# Designing a minibinder for proteasome subunit beta

The target is proteasome subunit beta from Sanguibacter keddieii.

Target sequence: TTIVAATFDGGVVVAGDRRATSGSMIAHREIEKVFAADEFSAVGIAGTAGLALELVRLFQLELEHYEKIEGTLLSLDGKANRLSTMIRGNLGLAMQGLAVVPLFAGFDLVERRGRIFSYDVTGGRYEELDHHSVGSGSVFARGALKKLWRPGLDAEAAVRVVVEALFDAADDDSATGGPDAVRQIWPVVATVSEAGYLRQGDDALESVVEDISLERTRQARSSRSRHGSLGGDLR

Starting binder sequence: GEEEIREALEEILKALVRALGEYQRLRHKVKQAARRGVGGAQETLDKVEEIIAKIWRMREITSELLGIAFL

Computed backbone of the complex, before any changes:
């Protein structure tokens, strides 16, 4: 599993791969790991599968219920705190080895920017400034995010950055699924902005993946041309 | 037997979760030090992030050996 988030001018993007494994085998090719928590926030999940999915469902219901009863949204910090409390409610199971670690991100309607929150297994809550990654592929995704992320990205550029991060994680982590054009399986990629939660469509993601593949092919050819010239060097 | 192996894997999974929690808390401290410009904090952060990802992978494999679904 690899879950990533990155900020951009006007919001935040969250993305996750589609693979679940059992031993060395792929158990599921199309599992979803990123969800709208509400209109202005998203949650990605990793860890013990049943507990992770249950946490997301209960979180969605809690935010919906609050909005219906109070007639207003929780602040983004309020939402992040509610998720922290839910993780602490699972502490007994976490200490038995059945821990869930969400990645939470959303659009702050007051500060008018995207924000990212990470959690520890005991419900400690931390804010991440620019980008973050979670899961078995997180070190590879982190490497890509550090290289590619820059202040001032627009939404389209940020989508490309997180798709590239998942591409790299899938290349090096057998537990992270890459894009699969044959089966039409793409990562879940969603932006959260002033316009709300917007899941990117398959056609847009296919185009992004094609552009990444073409760019990497050009780079590989250029690199081989400079380093691997064999008697064909013309002066 | 098989019961002894299962019990050992369950204890390993518990230990992995405790270790993960300690490294996540350490990561926060190291991030704060790096923001203050403390020398070596960034290199330490890179190592801590690598360790967290490795513990995550060990939890995944251990869960699979126990028949527990993992994302």
């Amino acid at each position: 599993t690899t879950i990533v988030a990155a900020t951009f001018d006007g919001g935040v993007v969250v993305a996750g791969d589609r693979r679940a494994t059992s031993g060395s085998m792929i158990a599921h090719r199309e599992i979803e790991k990123v969800f709208a928590a509400d209109e202005f926030s998203a949650v990605g999940i990793a860890g013990t599968a049943g507990l992770a999915l249950e946490l997301v469902r209960l979180f969605q219901l809690e935010l919906e219920h609050y909005e219906k009863i109070e007639g207003t949204l929780l602040s983004l910090d309020g939402k992040a705190n509610r998720l922290s409390t839910m993780i602490r409610g699972n502490l007994g199971l976490a200490m038995q080895g059945l821990a869930v670690v969400p990645l939470f991100a959303g659009f702050d309607l007051v500060e008018r920017r995207g924000r990212i929150f990470s959690y520890d297994v005991t419900g400690g809550r931390y804010e991440e400034l620019d980008h973050h990654s979670v899961g078995s592929g997180s070190v590879f995704a982190r490497g890509a995010l550090k290289k590619l992320w820059r202040p001032g990205l627009d939404a389209e550029a940020a989508v490309r950055v997180v798709v590239e991060a998942l591409f790299d994680a899938a290349d090096d982590d057998s537990a992270t699924g890459g894009p699969d054009a044959v089966r039409q399986i793409w990562p879940v990629v969603a932006t959260v902005s002033e316009a709300g939660y917007l899941r990117q469509g398959d056609d847009a993601l296919e185009s992004v993946v094609e552009d990444i593949s073409l760019e990497r092919t050009r780079q590989a050819r250029s690199s081989r041309s400079r380093h691997g010239s064999l008697g064909g060097d013309l002066r | 037997g098989e019961e002894e192996i299962r019990e050992a894997l369950e204890e390993i999974l518990k230990a992995l979760v405790r270790a993960l929690g300690e490294y996540q808390r350490l990561r926060h401290k190291v991030k704060q030090a790096a923001r203050r410009g403390v020398g070596g904090a960034q290199e330490t952060l890179d190592k801590v992030e690598e360790i967290i990802a490795k513990i995550w992978r060990m939890r995944e494999i251990t869960s699979e050996l126990l028949g527990i679904a993992f994302l």

None of these binders has been made or tested, and all structures and binding effects are computed predictions.

## The binder's C-terminal loop and helix 1

Suppose someone swaps in I68→T in the binder's loop. Is that an upgrade for binding?

Result: No, the prediction is more of a wash. I68 rests against target L98, while the smaller, more polar threonine finds no lasting partner. That hydrophobic contact seems dispensable, and the starting design remains the baseline.

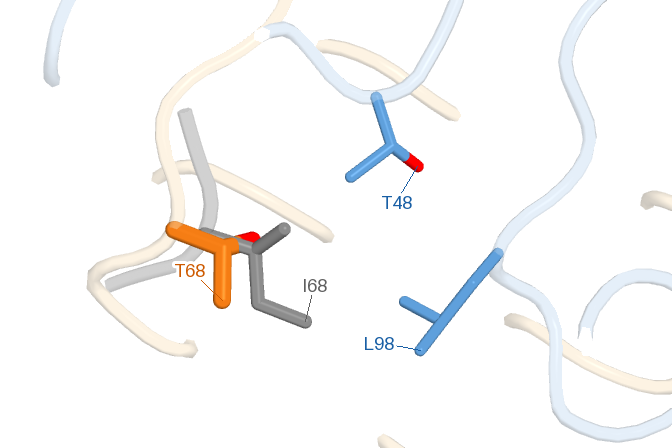
I68→T near target T48 and L98, with the old side chain gray, the new one orange and target residues blue. Here and below, any dashes link polar atoms that lie close in one sampled model; a bond that most other predictions lack is treated as absent in the text.

What consequence does L20→K in helix 1 have for binding?

Result: Predicted binding becomes much weaker. L20 sits against target V121, whereas lysine only grazes V101 and V121. These valines offer nothing to offset a charge, which probably explains the preference for leucine.

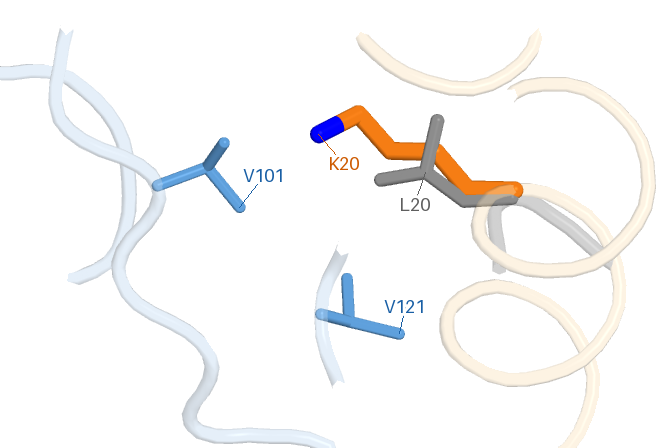
L20→K beside target V101 and V121.

Does the A69→H variant, in the loop, improve binding?

Result: Yes, it is a predicted improvement and becomes the baseline. Both residues make the same backbone-to-backbone hydrogen bond with target A49, so the contacts do not explain the gain.

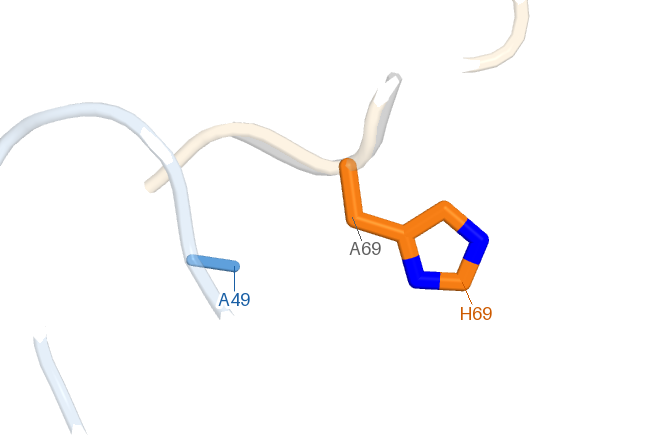
A69→H beside target A49.

Suppose the binder's last residue takes L71→K. Is that an upgrade?

Result: No, a large downgrade is predicted. L71 nestles against target I31, I45 and A49, and its backbone hydrogen-bonds to target T1 and G47. Lysine holds none of these contacts, and helix 1 shifts its contacts toward target A94 and M95. Leucine likely anchors the tail in a pocket too hydrophobic for a charge.

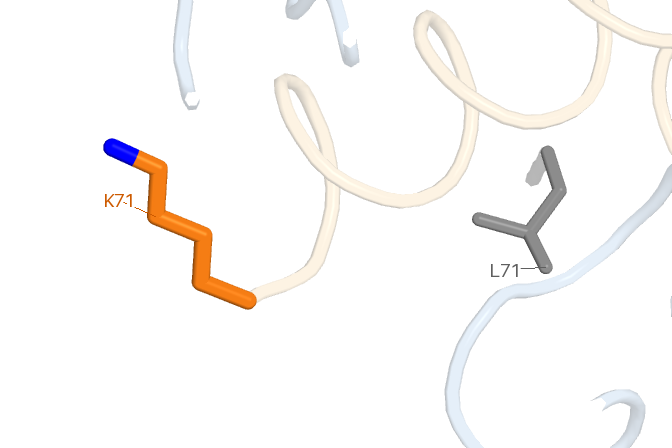
L71→K, with the old binder laid onto the new pose and no target residue close enough to be drawn.

## The helices near target R142 and D120

What happens to binding when L45→K and E49→Q in helix 2 join I68→V in the loop?

Result: Modelled binding becomes much weaker. L45 only brushes target R142, but lysine brings a like charge close to it. Q49 still lies against R142 without glutamate's salt bridge, and V68 makes only faint contact with target T48 and L98. Elsewhere, binder R35 loses target L129 and binder W56 loses target V134. Charge repulsion may contribute, though no single mutation can be blamed.

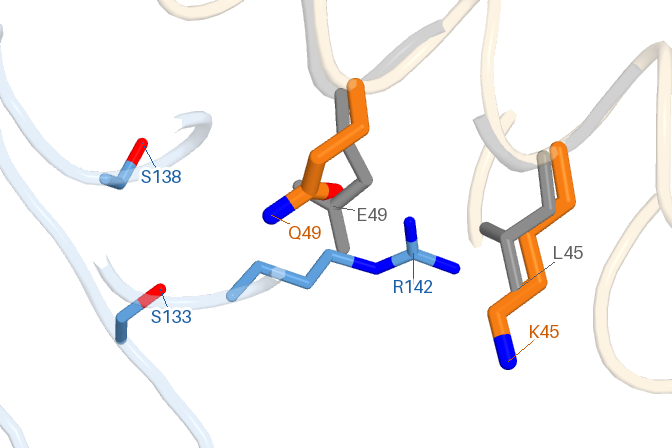
E49→Q and L45→K near target S133, S138 and R142.

Does the Q24→K variant, in helix 1, bind better?

Result: No, it is a severe predicted regression. Q24 hydrogen-bonds to the backbone of target Y119 and V121 and leans on D120. With lysine, no reliable binding arrangement emerges. Glutamine's amide can both donate and accept hydrogen bonds, while lysine's amine only donates, so a precise match to the target strand is probably lost.

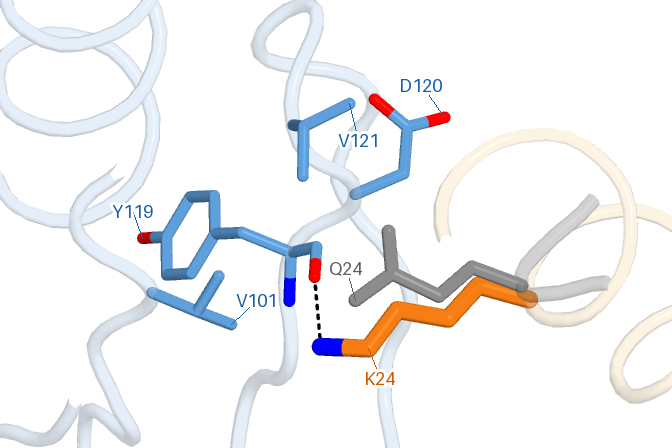
Q24→K among target V101, Y119, D120 and V121.

Would swapping in Q42→Y on helix 2 be an upgrade?

Result: No, it is expected to be a wash. Q42 scarcely reaches target R142 and K146, and tyrosine settles on no target residue. The position appears too peripheral for a ring to help, and the baseline keeps glutamine.

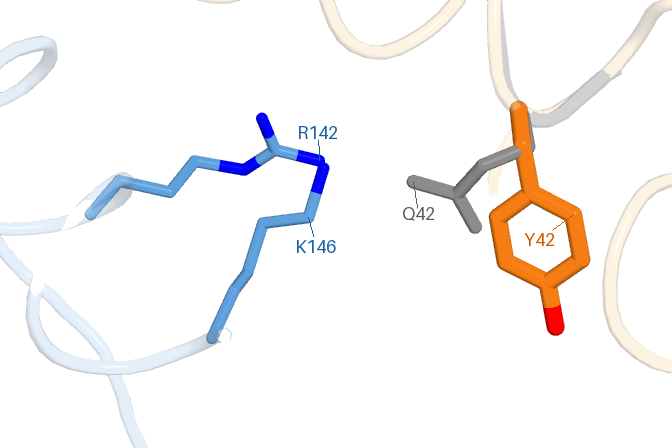
Q42→Y near target R142 and K146.

## Loop position 69 and the face of helix 1

What consequence does H69→N in the loop have for binding?

Result: Essentially none is predicted, so histidine stays. Asparagine retains the backbone hydrogen bond to target A49, suggesting that the histidine ring itself is not required.

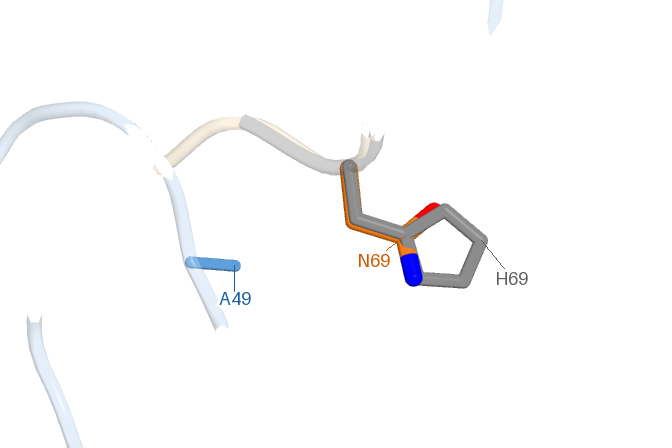
H69→N beside target A49.

Does the L13→I variant, in helix 1, represent an improvement?

Result: No, the prediction is a large regression. L13 lies against target G97, and isoleucine touches both Q96 and G97. Its neighbors rearrange, however: binder K14 trades target Q96 for M95, and binder V17 trades target G97 and A99 for M95. Isoleucine branches closer to the backbone, which may change how the helix sits on this target loop.

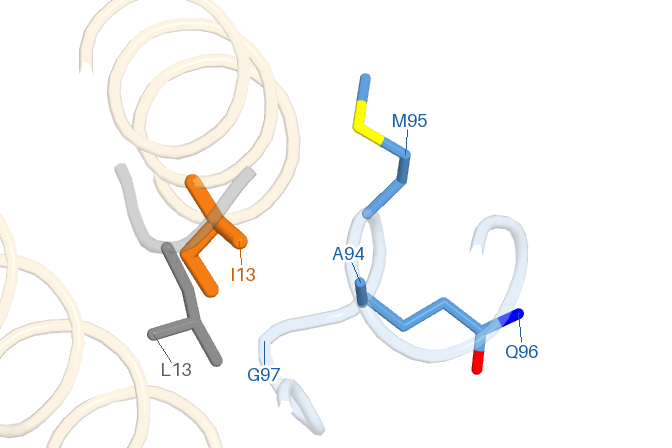
L13→I beside target A94, M95, Q96 and G97.

Suppose helix 1 takes R27→H. Is that an upgrade?

Result: No, predicted binding is about level, and arginine stays. Either side chain just skims target H132. Elsewhere, binder E49 gains a salt bridge to target K146 while binder D46 loses one to target R142, changes that may offset each other.

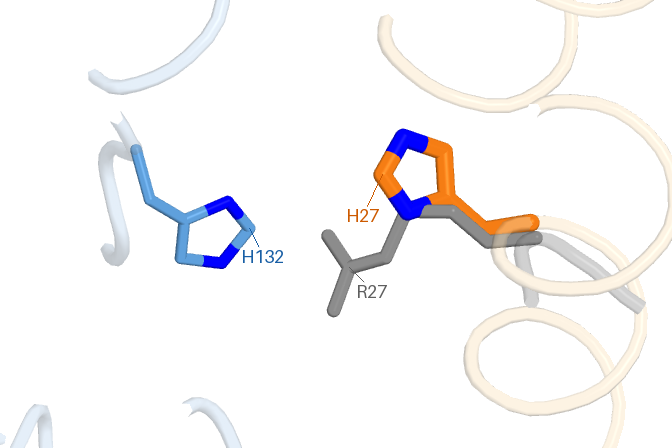
R27→H near target H132.

## Helix 2 and the adjoining loop

What does W56→F in helix 2 do to binding?

Result: Predicted binding becomes stronger, and this variant is the new baseline. Tryptophan fills a largely nonpolar site formed by target A46, G47, V101, V134, G135 and S136. Phenylalanine keeps these contacts except for G47. Its smaller ring may fit more comfortably, and it has no polar NH group to bury.

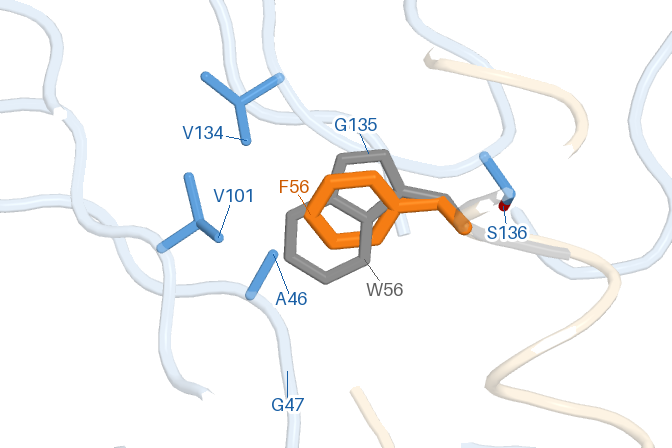
W56→F among target A46, G47, V101, V134, G135 and S136.

Does the H69→P variant, in the loop, improve on this baseline?

Result: No, modelled binding is neither better nor worse, so the mutation is not kept. The backbone hydrogen bond to target A49 survives, although binder F56 loses touch with target V134. Proline has no backbone NH, so the binder presumably supplies the carbonyl to that bond.

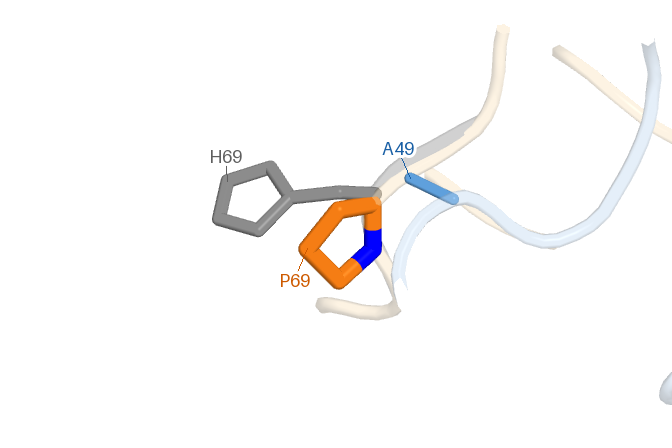
H69→P beside target A49.

Suppose E49→A, E50→R and R59→M enter helix 2 together. Is that an upgrade?

Result: Yes, an upgrade is predicted, and all three pass into the baseline. Binder A49 stays against target R142 without the salt bridge. R50 lies along target V139, which E50 hardly reaches. M59 gives up arginine's hydrogen bond to the backbone of target A99 and now only grazes it. In addition, binder V17 gains target A94, and binder R57 hydrogen-bonds to target S174.

The new contacts may outweigh the lost ones, but the credit cannot be divided. Losing the salt bridge at position 49 is evidently tolerable in this combination.

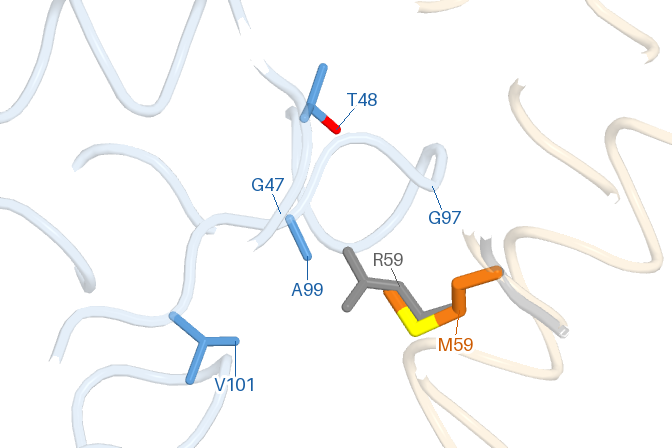
R59→M near target G47, T48, G97, A99 and V101.

What consequence does H69→P have alongside the revised helix 2?

Result: Predicted binding is again about unchanged, and histidine remains. The backbone bond to target A49 persists. Histidine, asparagine and proline behave alike here, leaving alanine's poorer showing unexplained.

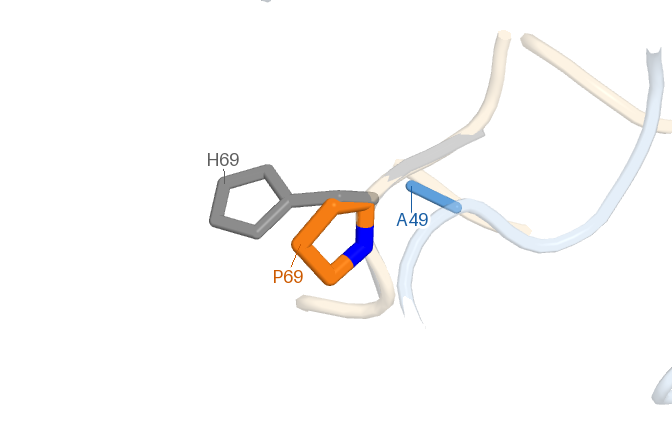
H69→P next to target A49.

Does combining K14→R in helix 1 with F56→L and E60→P in helix 2 improve binding?

Result: No, a major regression is predicted. R14 touches target M95 and Q96 but lacks lysine's hydrogen bond to Q96. L56 keeps target G135 and S136 while losing A46, V101 and V134. P60 forfeits glutamate's hydrogen bond to target T21. Binder F70 gains a backbone bond to T21, but binder R57 lets go of target S174.

An underfilled site at 56 and a helix distorted by proline are both plausible causes, and this variant cannot separate them.

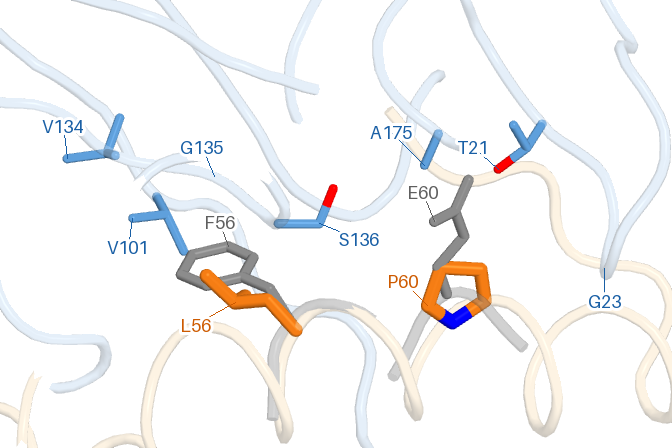
F56→L and E60→P near target T21, G23, V101, V134, G135, S136 and A175.

## The binder opposite target Y126, E128 and G97

Would H28→L and K31→Y in helix 1, with A49→N in helix 2, be an upgrade?

Result: No, they are expected to be a steep downgrade. L28 still meets target Y126, and N49 still meets target R142. Y31 replaces lysine's salt bridge to target E128 with a hydrogen bond to the backbone of L129. Binder R27 takes over E128, but binder R25 loses its links to target D120 and T122, and binder D46 loses its bridge to R142. The disrupted polar network may account for the drop, though the responsible mutation is unclear.

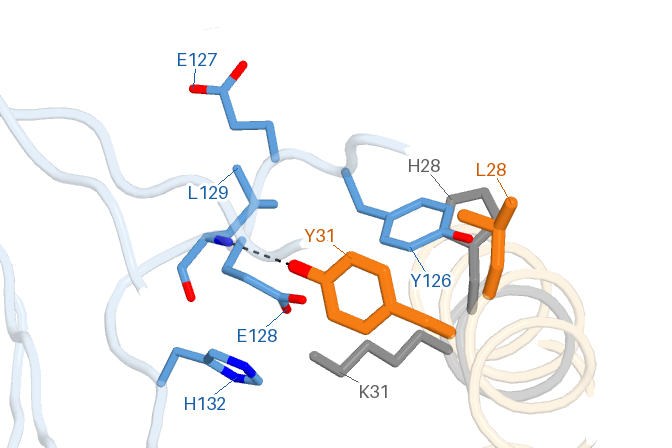
K31→Y and H28→L near target Y126, E127, E128, L129 and H132.

What consequence does L13→H in helix 1 have for binding?

Result: Computed binding becomes weaker, though less drastically than with isoleucine. Histidine keeps the contact with target G97 and adds a hydrogen bond to its backbone. Yet binder V17 loses target A94, binder E60 switches from target T21 to S136, and binder E64 loses its hydrogen bond to target S22. Both replacements disturb contacts elsewhere, suggesting that leucine's shape helps seat the binder.

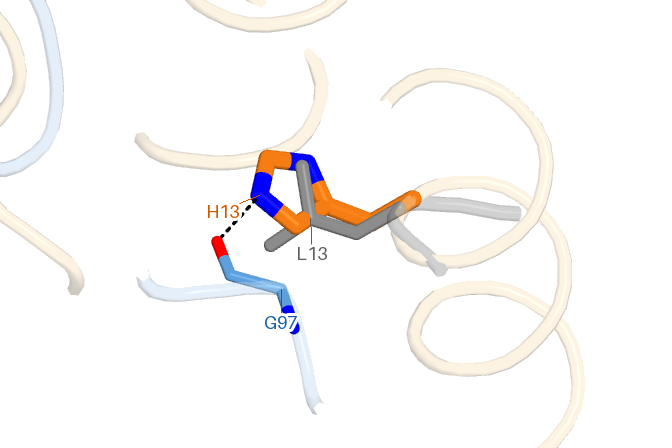
L13→H beside target G97.

Does the H28→E variant, in helix 1, represent an improvement?

Result: No, predicted binding is neither better nor worse, and the baseline stands. Glutamate rests on target Y126 as histidine does, but puts a like charge near target E128. Solvent may screen that repulsion.

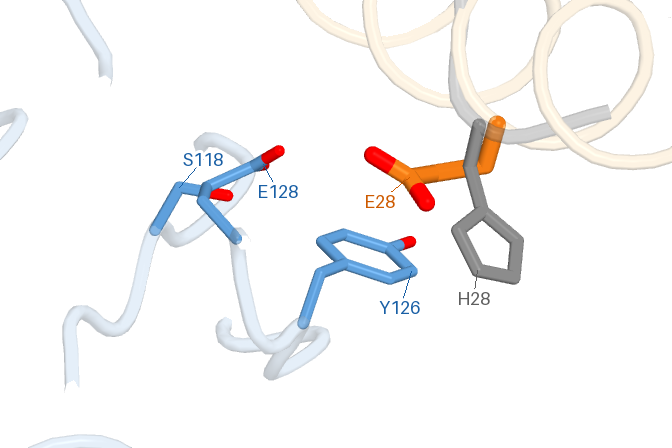
H28→E near target S118, Y126 and E128.

## What the target wants from a binder

The best design carries E49→A, E50→R, W56→F, R59→M and A69→H. It is predicted to bind far better than the starting design, with a confidently modelled interface.

Final binder sequence: GEEEIREALEEILKALVRALGEYQRLRHKVKQAARRGVGGAQETLDKVARIIAKIFRMMEITSELLGIHFL

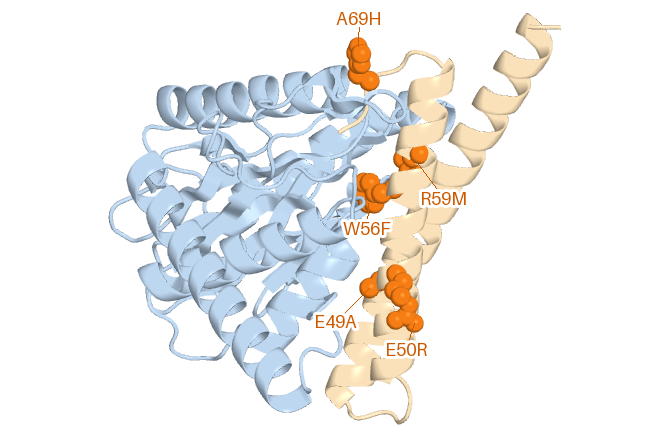
The final complex, with the target pale blue, the binder pale orange and side chains that differ from the start as orange spheres.

The predictions favor well-fitted hydrophobic anchors on the binder: L13 against target G97, L20 against target V121, and L71 among target I31, I45 and A49. At binder position 56, they prefer phenylalanine to tryptophan for the site around target V101 and V134.

They also favor binder Q24, whose amide pairs with the backbone of target Y119 and V121. The best design retains salt bridges from binder R25 to target D120, binder K31 to target E128, and binder D46 to target R142 and K146, plus a hydrogen bond from binder E60 to target T21. The individual worth of these contacts is untested, and A49, R50 and M59 in the binder are supported only as a set.

Binder position 69 keeps its backbone bond with histidine, asparagine or proline, and positions 27, 28, 42 and 68 each tolerate the single substitution tried. The predictions argue against lysine at binder positions 20, 24 and 71, and against isoleucine or histidine at 13. On weaker evidence from combined mutations, they also discourage a positive charge at 45, leucine at 56 and proline at 60.